The target is a putative endopeptidase, a protein thought to cut peptide chains internally. The site spans an extended stretch at its N-terminus and a cluster of loops with aromatic and polar side chains.

Target sequence: MAVRTTSRTNAALTRILRSAIIIGALTAGAFASTTAGASAQPLAAPSQSTHVQQVAFYSSAGSQAVGAAESKVGAPYVWGATGPSSFDCSGLVQWAYAQAGVSIPRTTYAQEAGGVPVSRGDLQPGDLVLYYGGDHVGIYAGNGTVVHAPTSGQSVTYAPVDSMPFHAARRY

The starting design is a 69-residue minibinder: MYDVFIDYKGLEWLFPAYKWKGKYVIPSNVYIVVNGEVKFAAEVAKDYGITEEDVIKLRKIVLEELENQ

The two are predicted to dock like this:
């Protein structure tokens, strides 16, 4: 079995982002179908009421997502899982925000492509914290900690925010 | 950081690798490359017949290869 290594380049990142955007667009289409069932489509009246509500309840959605993610501490990590009983890293984040009524994309790179950029020094509870160049994600829980689904053989848990190499953060 | 490529069961796999605090770390995300396009393996697993057992096996192989340097 042959193993080949190379330094990650902008071209490799571009490929990952293109794949995530294409897959995210298909997921967003399904999301629009499922989440719009109760009310007007987000696309139909997106700017005015959605922006105002999002701004007004920004900290509330993030606080709700943190609470949802924290309620799953001890749930097993399962590769490819999106809840409610088991999760991978981006599946936990997606599930947690869905509990707050916010749909976000499935993959870490699609999650990085959305939201509003946040610096390490401005983290607030609910912010997505991306690690390892975008190959891992958790939710900032405050007090220098994140909640995340780490990897196979482990469970949803807290970790120090700086226990993994910081890449980026996003606020939804 | 670097990308580790390995061929397995007719697919080209991509494992991101990172050296952190003197140890190699392979984050849980894994990818496949199809016709030059990188795909998030968990999202397309059913389309390509990918199982968690495959991922766990390959992660061990990749980690061992990195540690033998």
């Amino acid at each position: 079995m042959a193993v080949r290594t190379t330094s990650r380049t902008n071209a490799a990142l571009t490929r990952i982002l293109r794949s995530a955007i294409i897959i995210g667009a298909l997921t967003a289409g399904a999301f629009a179908s499922t989440t719009a069932g109760a009310s007007a489509q987000p696309l139909a009246a997106p700017s005015q009421s959605t922006h105002v509500q999002q701004v007004a309840f920004y900290s509330s959605a993030g606080s709700q997502a943190v609470g949802a993610a924290e309620s799953k501490v001890g749930a097993p990590y399962v590769w490819g899982a999106t809840g409610p009983s088991s999760f991978d890293c981006s599946g936990l984040v997606q599930w947690a925000y869905a509990q707050a009524g916010v749909s976000i994309p499935r993959t870490t790179y699609a999650q990085e492509a959305g939201g509003v950029p946040v610096s390490r020094g401005d983290l607030q509870p609910g912010d997505l914290v991306l690690y390892y160049g975008g190959d891992h994600v958790g939710i900032y829980a405050g007090n220098g900690t994140v909640v995340h689904a780490p990897t196979s053989g482990q469970s949803v848990t807290y970790a120090p925010v700086d226990s993994m190499p910081f890449h980026a953060a996003r606020r939804y | 950081m670097y990308d580790v490529f390995i061929d397995y069961k007719g697919l080209e796999w991509l494992f991101p690798a990172y050296k952190w605090k003197g140890k190699y770390v392979i984050p849980s995300n894994v990818y496949i490359v199809v016709n030059g396009e990188v795909k998030f393996a968990a999202e397309v697993a059913k389309d390509y017949g990918i199982t968690e057992e495959d991922v766990i096996k390959l992660r061990k192989i990749v980690l061992e290869e990195l540690e033998n340097q």

All structures and binding effects here are computed, and none has been tested by experiment.

## Trial 1: Asp3

With glutamate in place of the binder's Asp3, predicted binding is on par with the starting design. The aspartate forms a salt bridge with target Arg8 and a backbone hydrogen bond with target Thr6. Glutamate keeps neither, but small gains elsewhere may compensate. The starting design remains the best design so far.

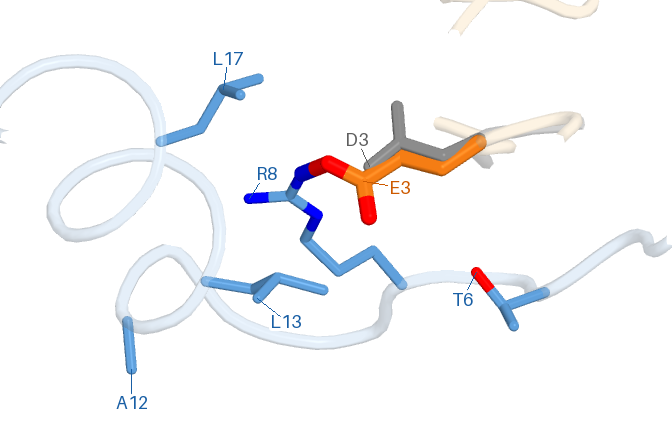
Glutamate (orange) in place of Asp3 (gray), with target residues including Thr6 and Arg8 in blue. Dashes in these pictures mark polar contacts in a single prediction; some don't hold up in repeat predictions, and the text doesn't count them.

## Trial 2: Ile56

Alanine in place of Ile56 is predicted to disfavor complex formation. Both side chains, on the binder's second helix, only graze target Ser152, so direct contacts don't explain the loss. Isoleucine stays.

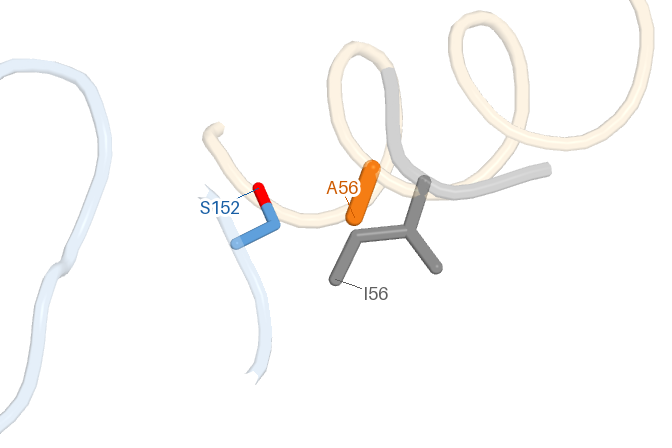
Alanine in place of Ile56, with target Ser152.

## Trial 3: Glu12

This trial puts aspartate in place of Glu12, and modelled binding holds steady. Either acid forms a salt bridge from the second strand to target Arg4, suggesting that the pairing tolerates a shorter reach. The mutation is not kept.

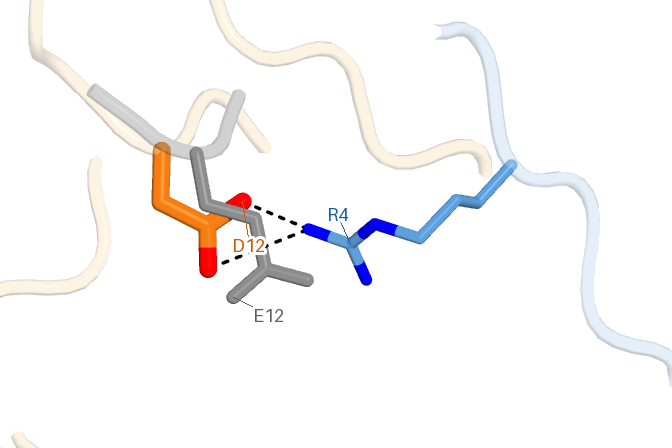
Aspartate in place of Glu12, with target Arg4.

## Trial 4: Asn29

If the binder has histidine in place of Asn29, binding is expected to fall sharply. This loop asparagine hydrogen-bonds to target Thr108 and the backbone of target Asp135. Histidine trades those bonds for one to target Ser90, while neighboring binder Val30 loses contact with target Trp79. The ring probably cannot reproduce the smaller amide's geometry, and asparagine stays.

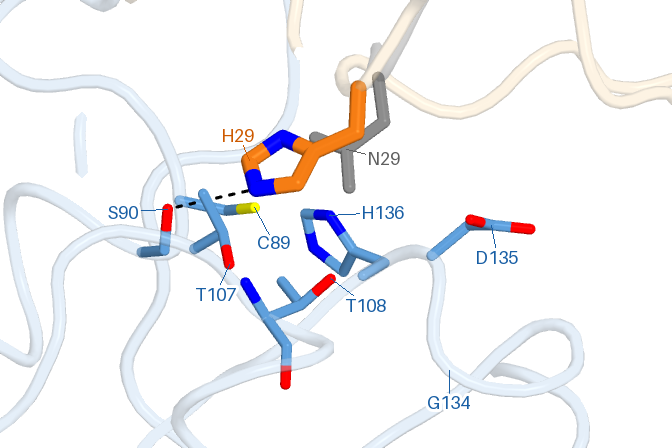
Histidine in place of Asn29, with target Ser90, Thr108 and Asp135.

## Trial 5: Trp20

With histidine in place of Trp20, computed binding moves downward. From the second strand, tryptophan lies against target Ser163, Met164 and Pro165. Histidine preserves a hydrogen bond to the Ser163 backbone but packs only against Pro165, so the larger ring's coverage seems to matter. Tryptophan is retained.

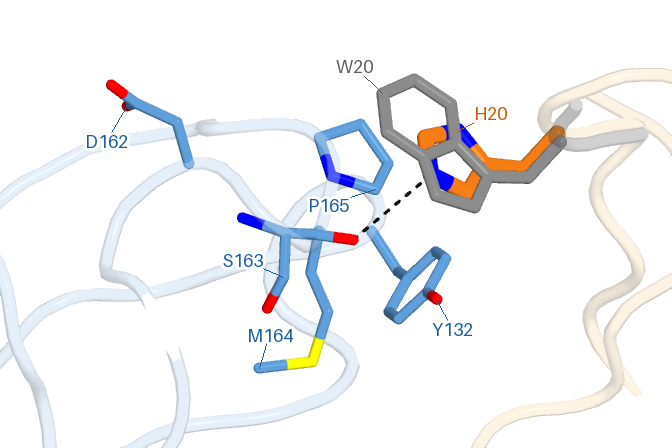
Histidine in place of Trp20, with target Ser163, Met164 and Pro165.

## Trial 6: Ile6

Predicted binding with leucine in place of Ile6 resembles that of the best design so far. On the first strand, isoleucine touches target Met1 and Val3, whereas leucine reaches only Met1. The Val3 contact appears dispensable, but with no benefit the mutation is dropped.

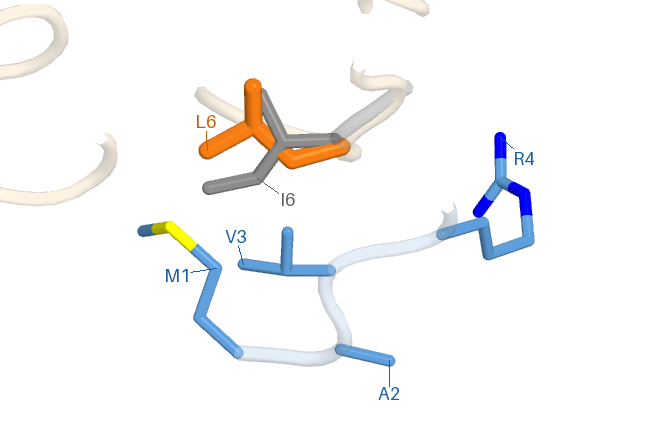
Leucine in place of Ile6, with target Met1 and Val3.

## Trial 7: Val25

Here the variant has leucine in place of Val25, and its predicted binding is far weaker. Both residues rest against target Tyr132 from the third strand. Nearby, binder Trp20 loses its hydrogen bond to target Ser163, while binder Tyr18 gains one to the backbone of target Gly133. The longer leucine may nudge this part of the sheet out of position. Valine stays.

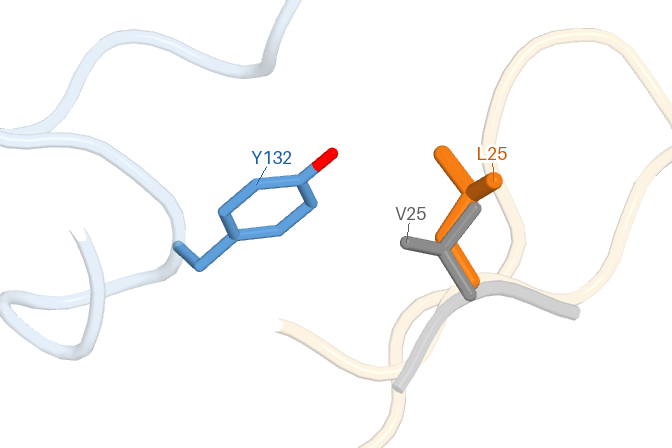
Leucine in place of Val25, with target Tyr132.

## Trial 8: Ser28

Aspartate in place of Ser28 is expected to leave complex formation about the same. This loop position keeps its hydrogen bond to target Tyr77 and adds one to the backbone of target Cys89. However, the new negative charge sits near target Asp88, and repulsion may cancel the gain. Serine is retained.

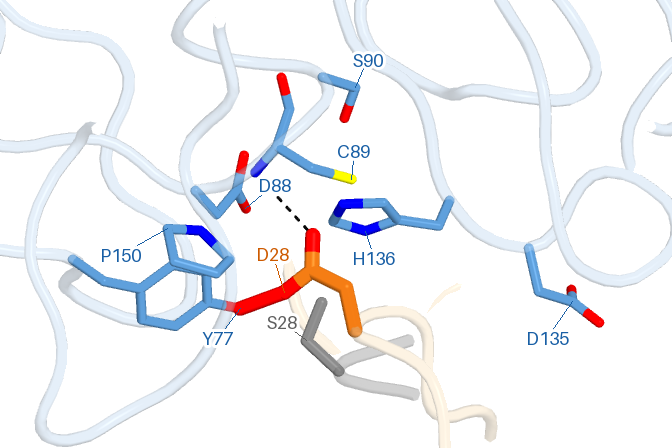
Aspartate in place of Ser28, with target Tyr77, Asp88 and Cys89.

## Trial 9: Glu43

Next comes aspartate in place of Glu43, and modelled binding drops. Both residues merely brush target Arg106 and Thr107, so the contacts offer little explanation. Aspartate is generally a poorer helix former and might unsettle the first helix, where it sits. Glutamate stays.

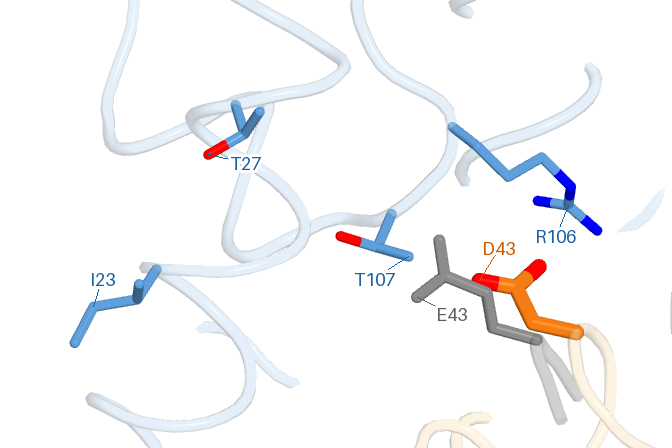
Aspartate in place of Glu43, with target Arg106 and Thr107.

## Trial 10: Tyr8

If phenylalanine goes in place of Tyr8, binding is predicted to stay flat. Either ring leans on target Met1 from the first strand, suggesting that the tyrosine hydroxyl adds little. The mutation is set aside.

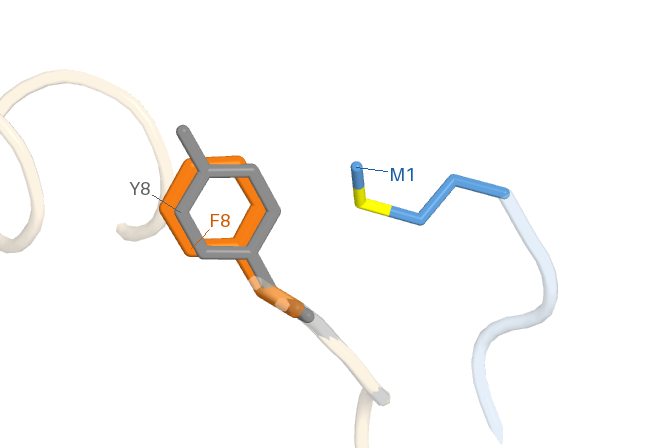
Phenylalanine in place of Tyr8, with target Met1.

## Trial 11: Ala42

With valine in place of Ala42, computed binding moves upward. Alanine, on the first helix, touches only target Trp79, while valine also reaches target Gly80 and Arg106. Its branched hydrophobic side chain probably fills spare room beside the tryptophan, although contacts also shift around binder Ser28 and Asn29. This becomes the best design so far, and Val42 is carried forward.

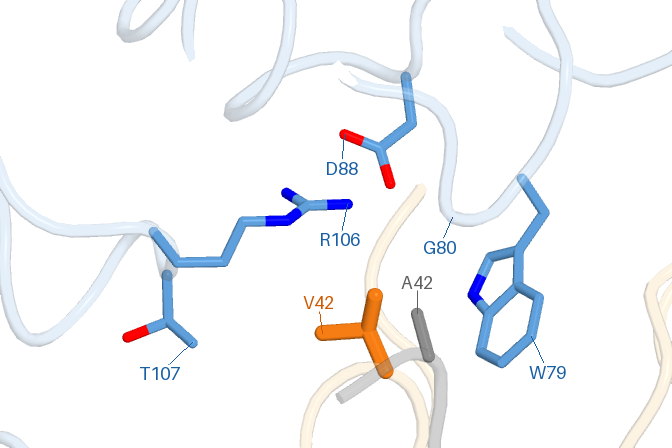
Valine in place of Ala42, with target Trp79, Gly80 and Arg106.

## Trial 12: Glu52

Predicted binding with tyrosine in place of Glu52 trails far behind the best design so far. In the Val42 design, this second-helix glutamate rests against target Val78. Tyrosine adds contact with target Trp79, but binder Arg59 loses its hydrogen bond to target Ser152. Losing that bond or the negative charge may outweigh the extra packing. The mutation is dropped.

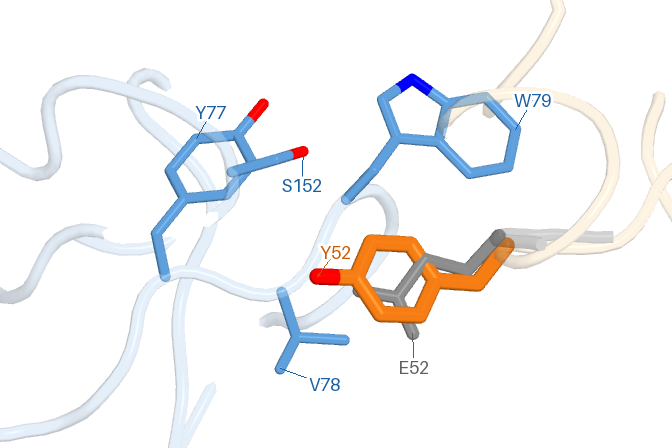
Tyrosine in place of Glu52, with target Val78, Trp79 and Ser152.

## Trial 13: Asp3

This variant has asparagine in place of Asp3, and its predicted binding is level with the best design so far. The neutral amide gives up the salt bridge to target Arg8 and the backbone bond to target Thr6, and hydrogen-bonds to target Thr14 instead. As with glutamate earlier, this end of the first strand seems able to rearrange at little cost. Aspartate stays.

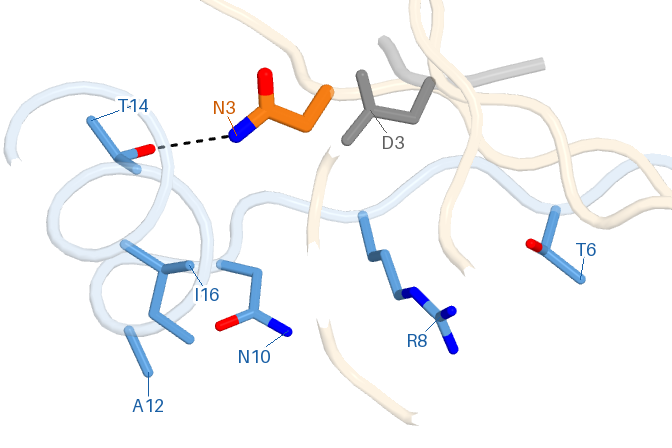
Asparagine in place of Asp3, with target Thr6, Arg8 and Thr14.

## Trial 14: Glu52

Methionine in place of Glu52 is predicted to strongly disfavor complex formation. It touches target Val78 as glutamate does, yet the bond from binder Arg59 to target Ser152 disappears again. Since a flexible chain fares as poorly as an aromatic ring, the missing carboxylate is a plausible common cause. Methionine is not kept.

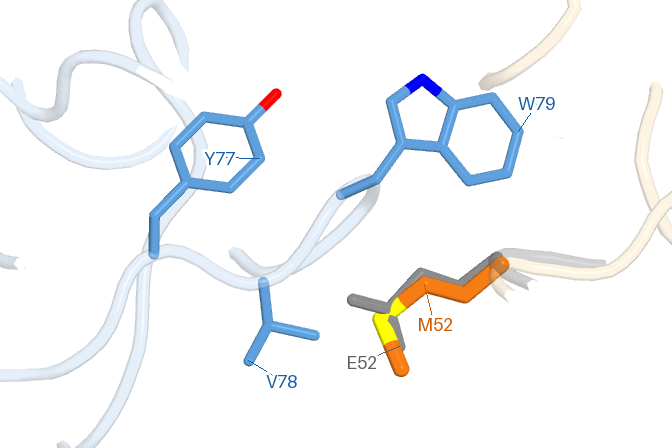
Methionine in place of Glu52, with target Tyr77, Val78 and Trp79.

## Trial 15: Ile61

The mutation here is valine in place of Ile61, and modelled binding holds steady. Both side chains reach target Met1 from the second helix, so isoleucine's extra carbon appears unnecessary. The best design so far is unchanged.

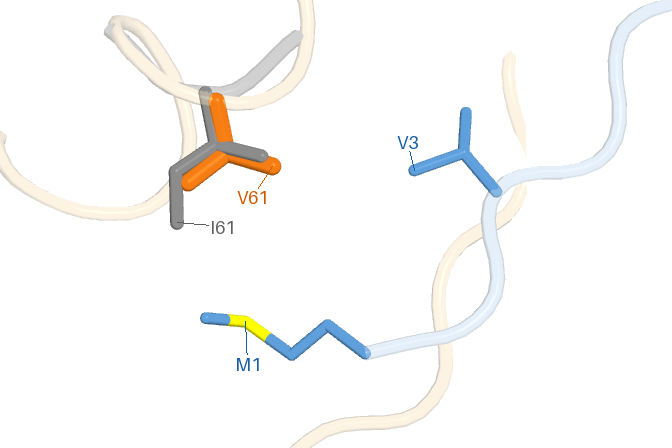
Valine in place of Ile61, with target Met1 and Val3.

## Trial 16: Glu52

If the binder carries aspartate in place of Glu52, binding is expected to go up. Aspartate keeps the contact with target Val78, adds packing against target Trp79 and hydrogen-bonds to that residue's backbone. Unlike tyrosine and methionine, it preserves the carboxylate, and its shorter chain seems to position that group better against the target loop. Asp52 joins Val42 in the best design so far.

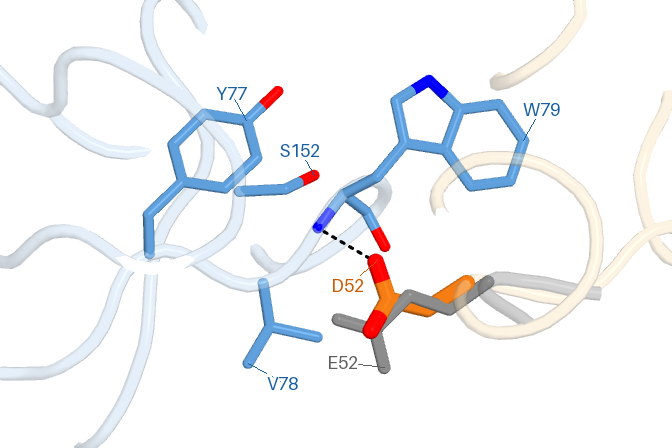
Aspartate in place of Glu52, with target Val78 and Trp79.

## Trial 17: Val30

With proline in place of Val30, computed binding moves steeply downward. Proline packs against target Trp79, which valine only skims in this design. However, binder Asn29 loses its packing and backbone hydrogen bond with target Asp135, and binder Ser28 loses contact with target Cys89. Proline's constrained backbone probably distorts the loop they share. Valine stays.

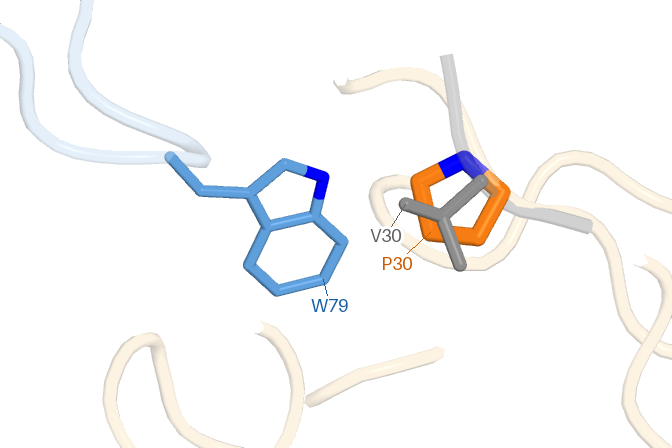
Proline in place of Val30, with target Trp79.

## What this target wants

The best design overall has valine in place of Ala42 and aspartate in place of Glu52, and is predicted to bind better than the start: MYDVFIDYKGLEWLFPAYKWKGKYVIPSNVYIVVNGEVKFAVEVAKDYGITDEDVIKLRKIVLEELENQ

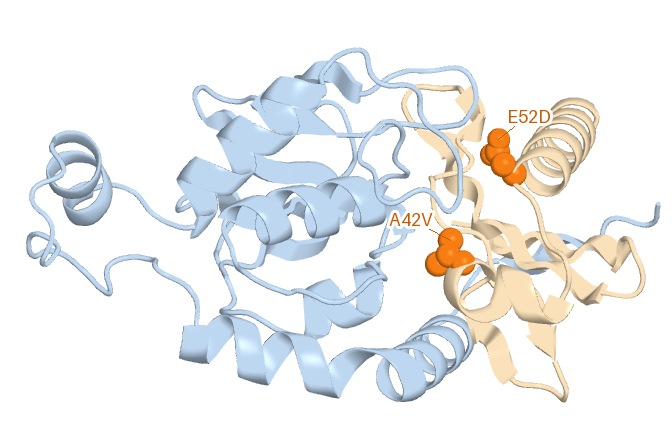
The final complex, with the target in pale blue, the binder in pale orange, and binder Val42 and Asp52 as orange spheres.

The predictions favor a close fit around target Trp79, with a compact hydrophobic side chain such as valine at binder position 42 and a short acid at 52. They also favor keeping binder Asn29 for its hydrogen bonds to target Thr108 and Asp135, Val25 against target Tyr132, and the broad ring of Trp20 across target residues 163 to 165. Binder Glu43 and Ile56 are worth retaining despite their light contact.

The binder positions facing the target's N-terminus (3, 6, 8, 12 and 61) accept the conservative mutations tried, without predicted gain. The changes to avoid are added bulk at 25 or 29, a smaller ring at 20, proline at 30 and large uncharged side chains at 52. Extra packing is not enough in these models when it comes at the cost of nearby hydrogen bonds.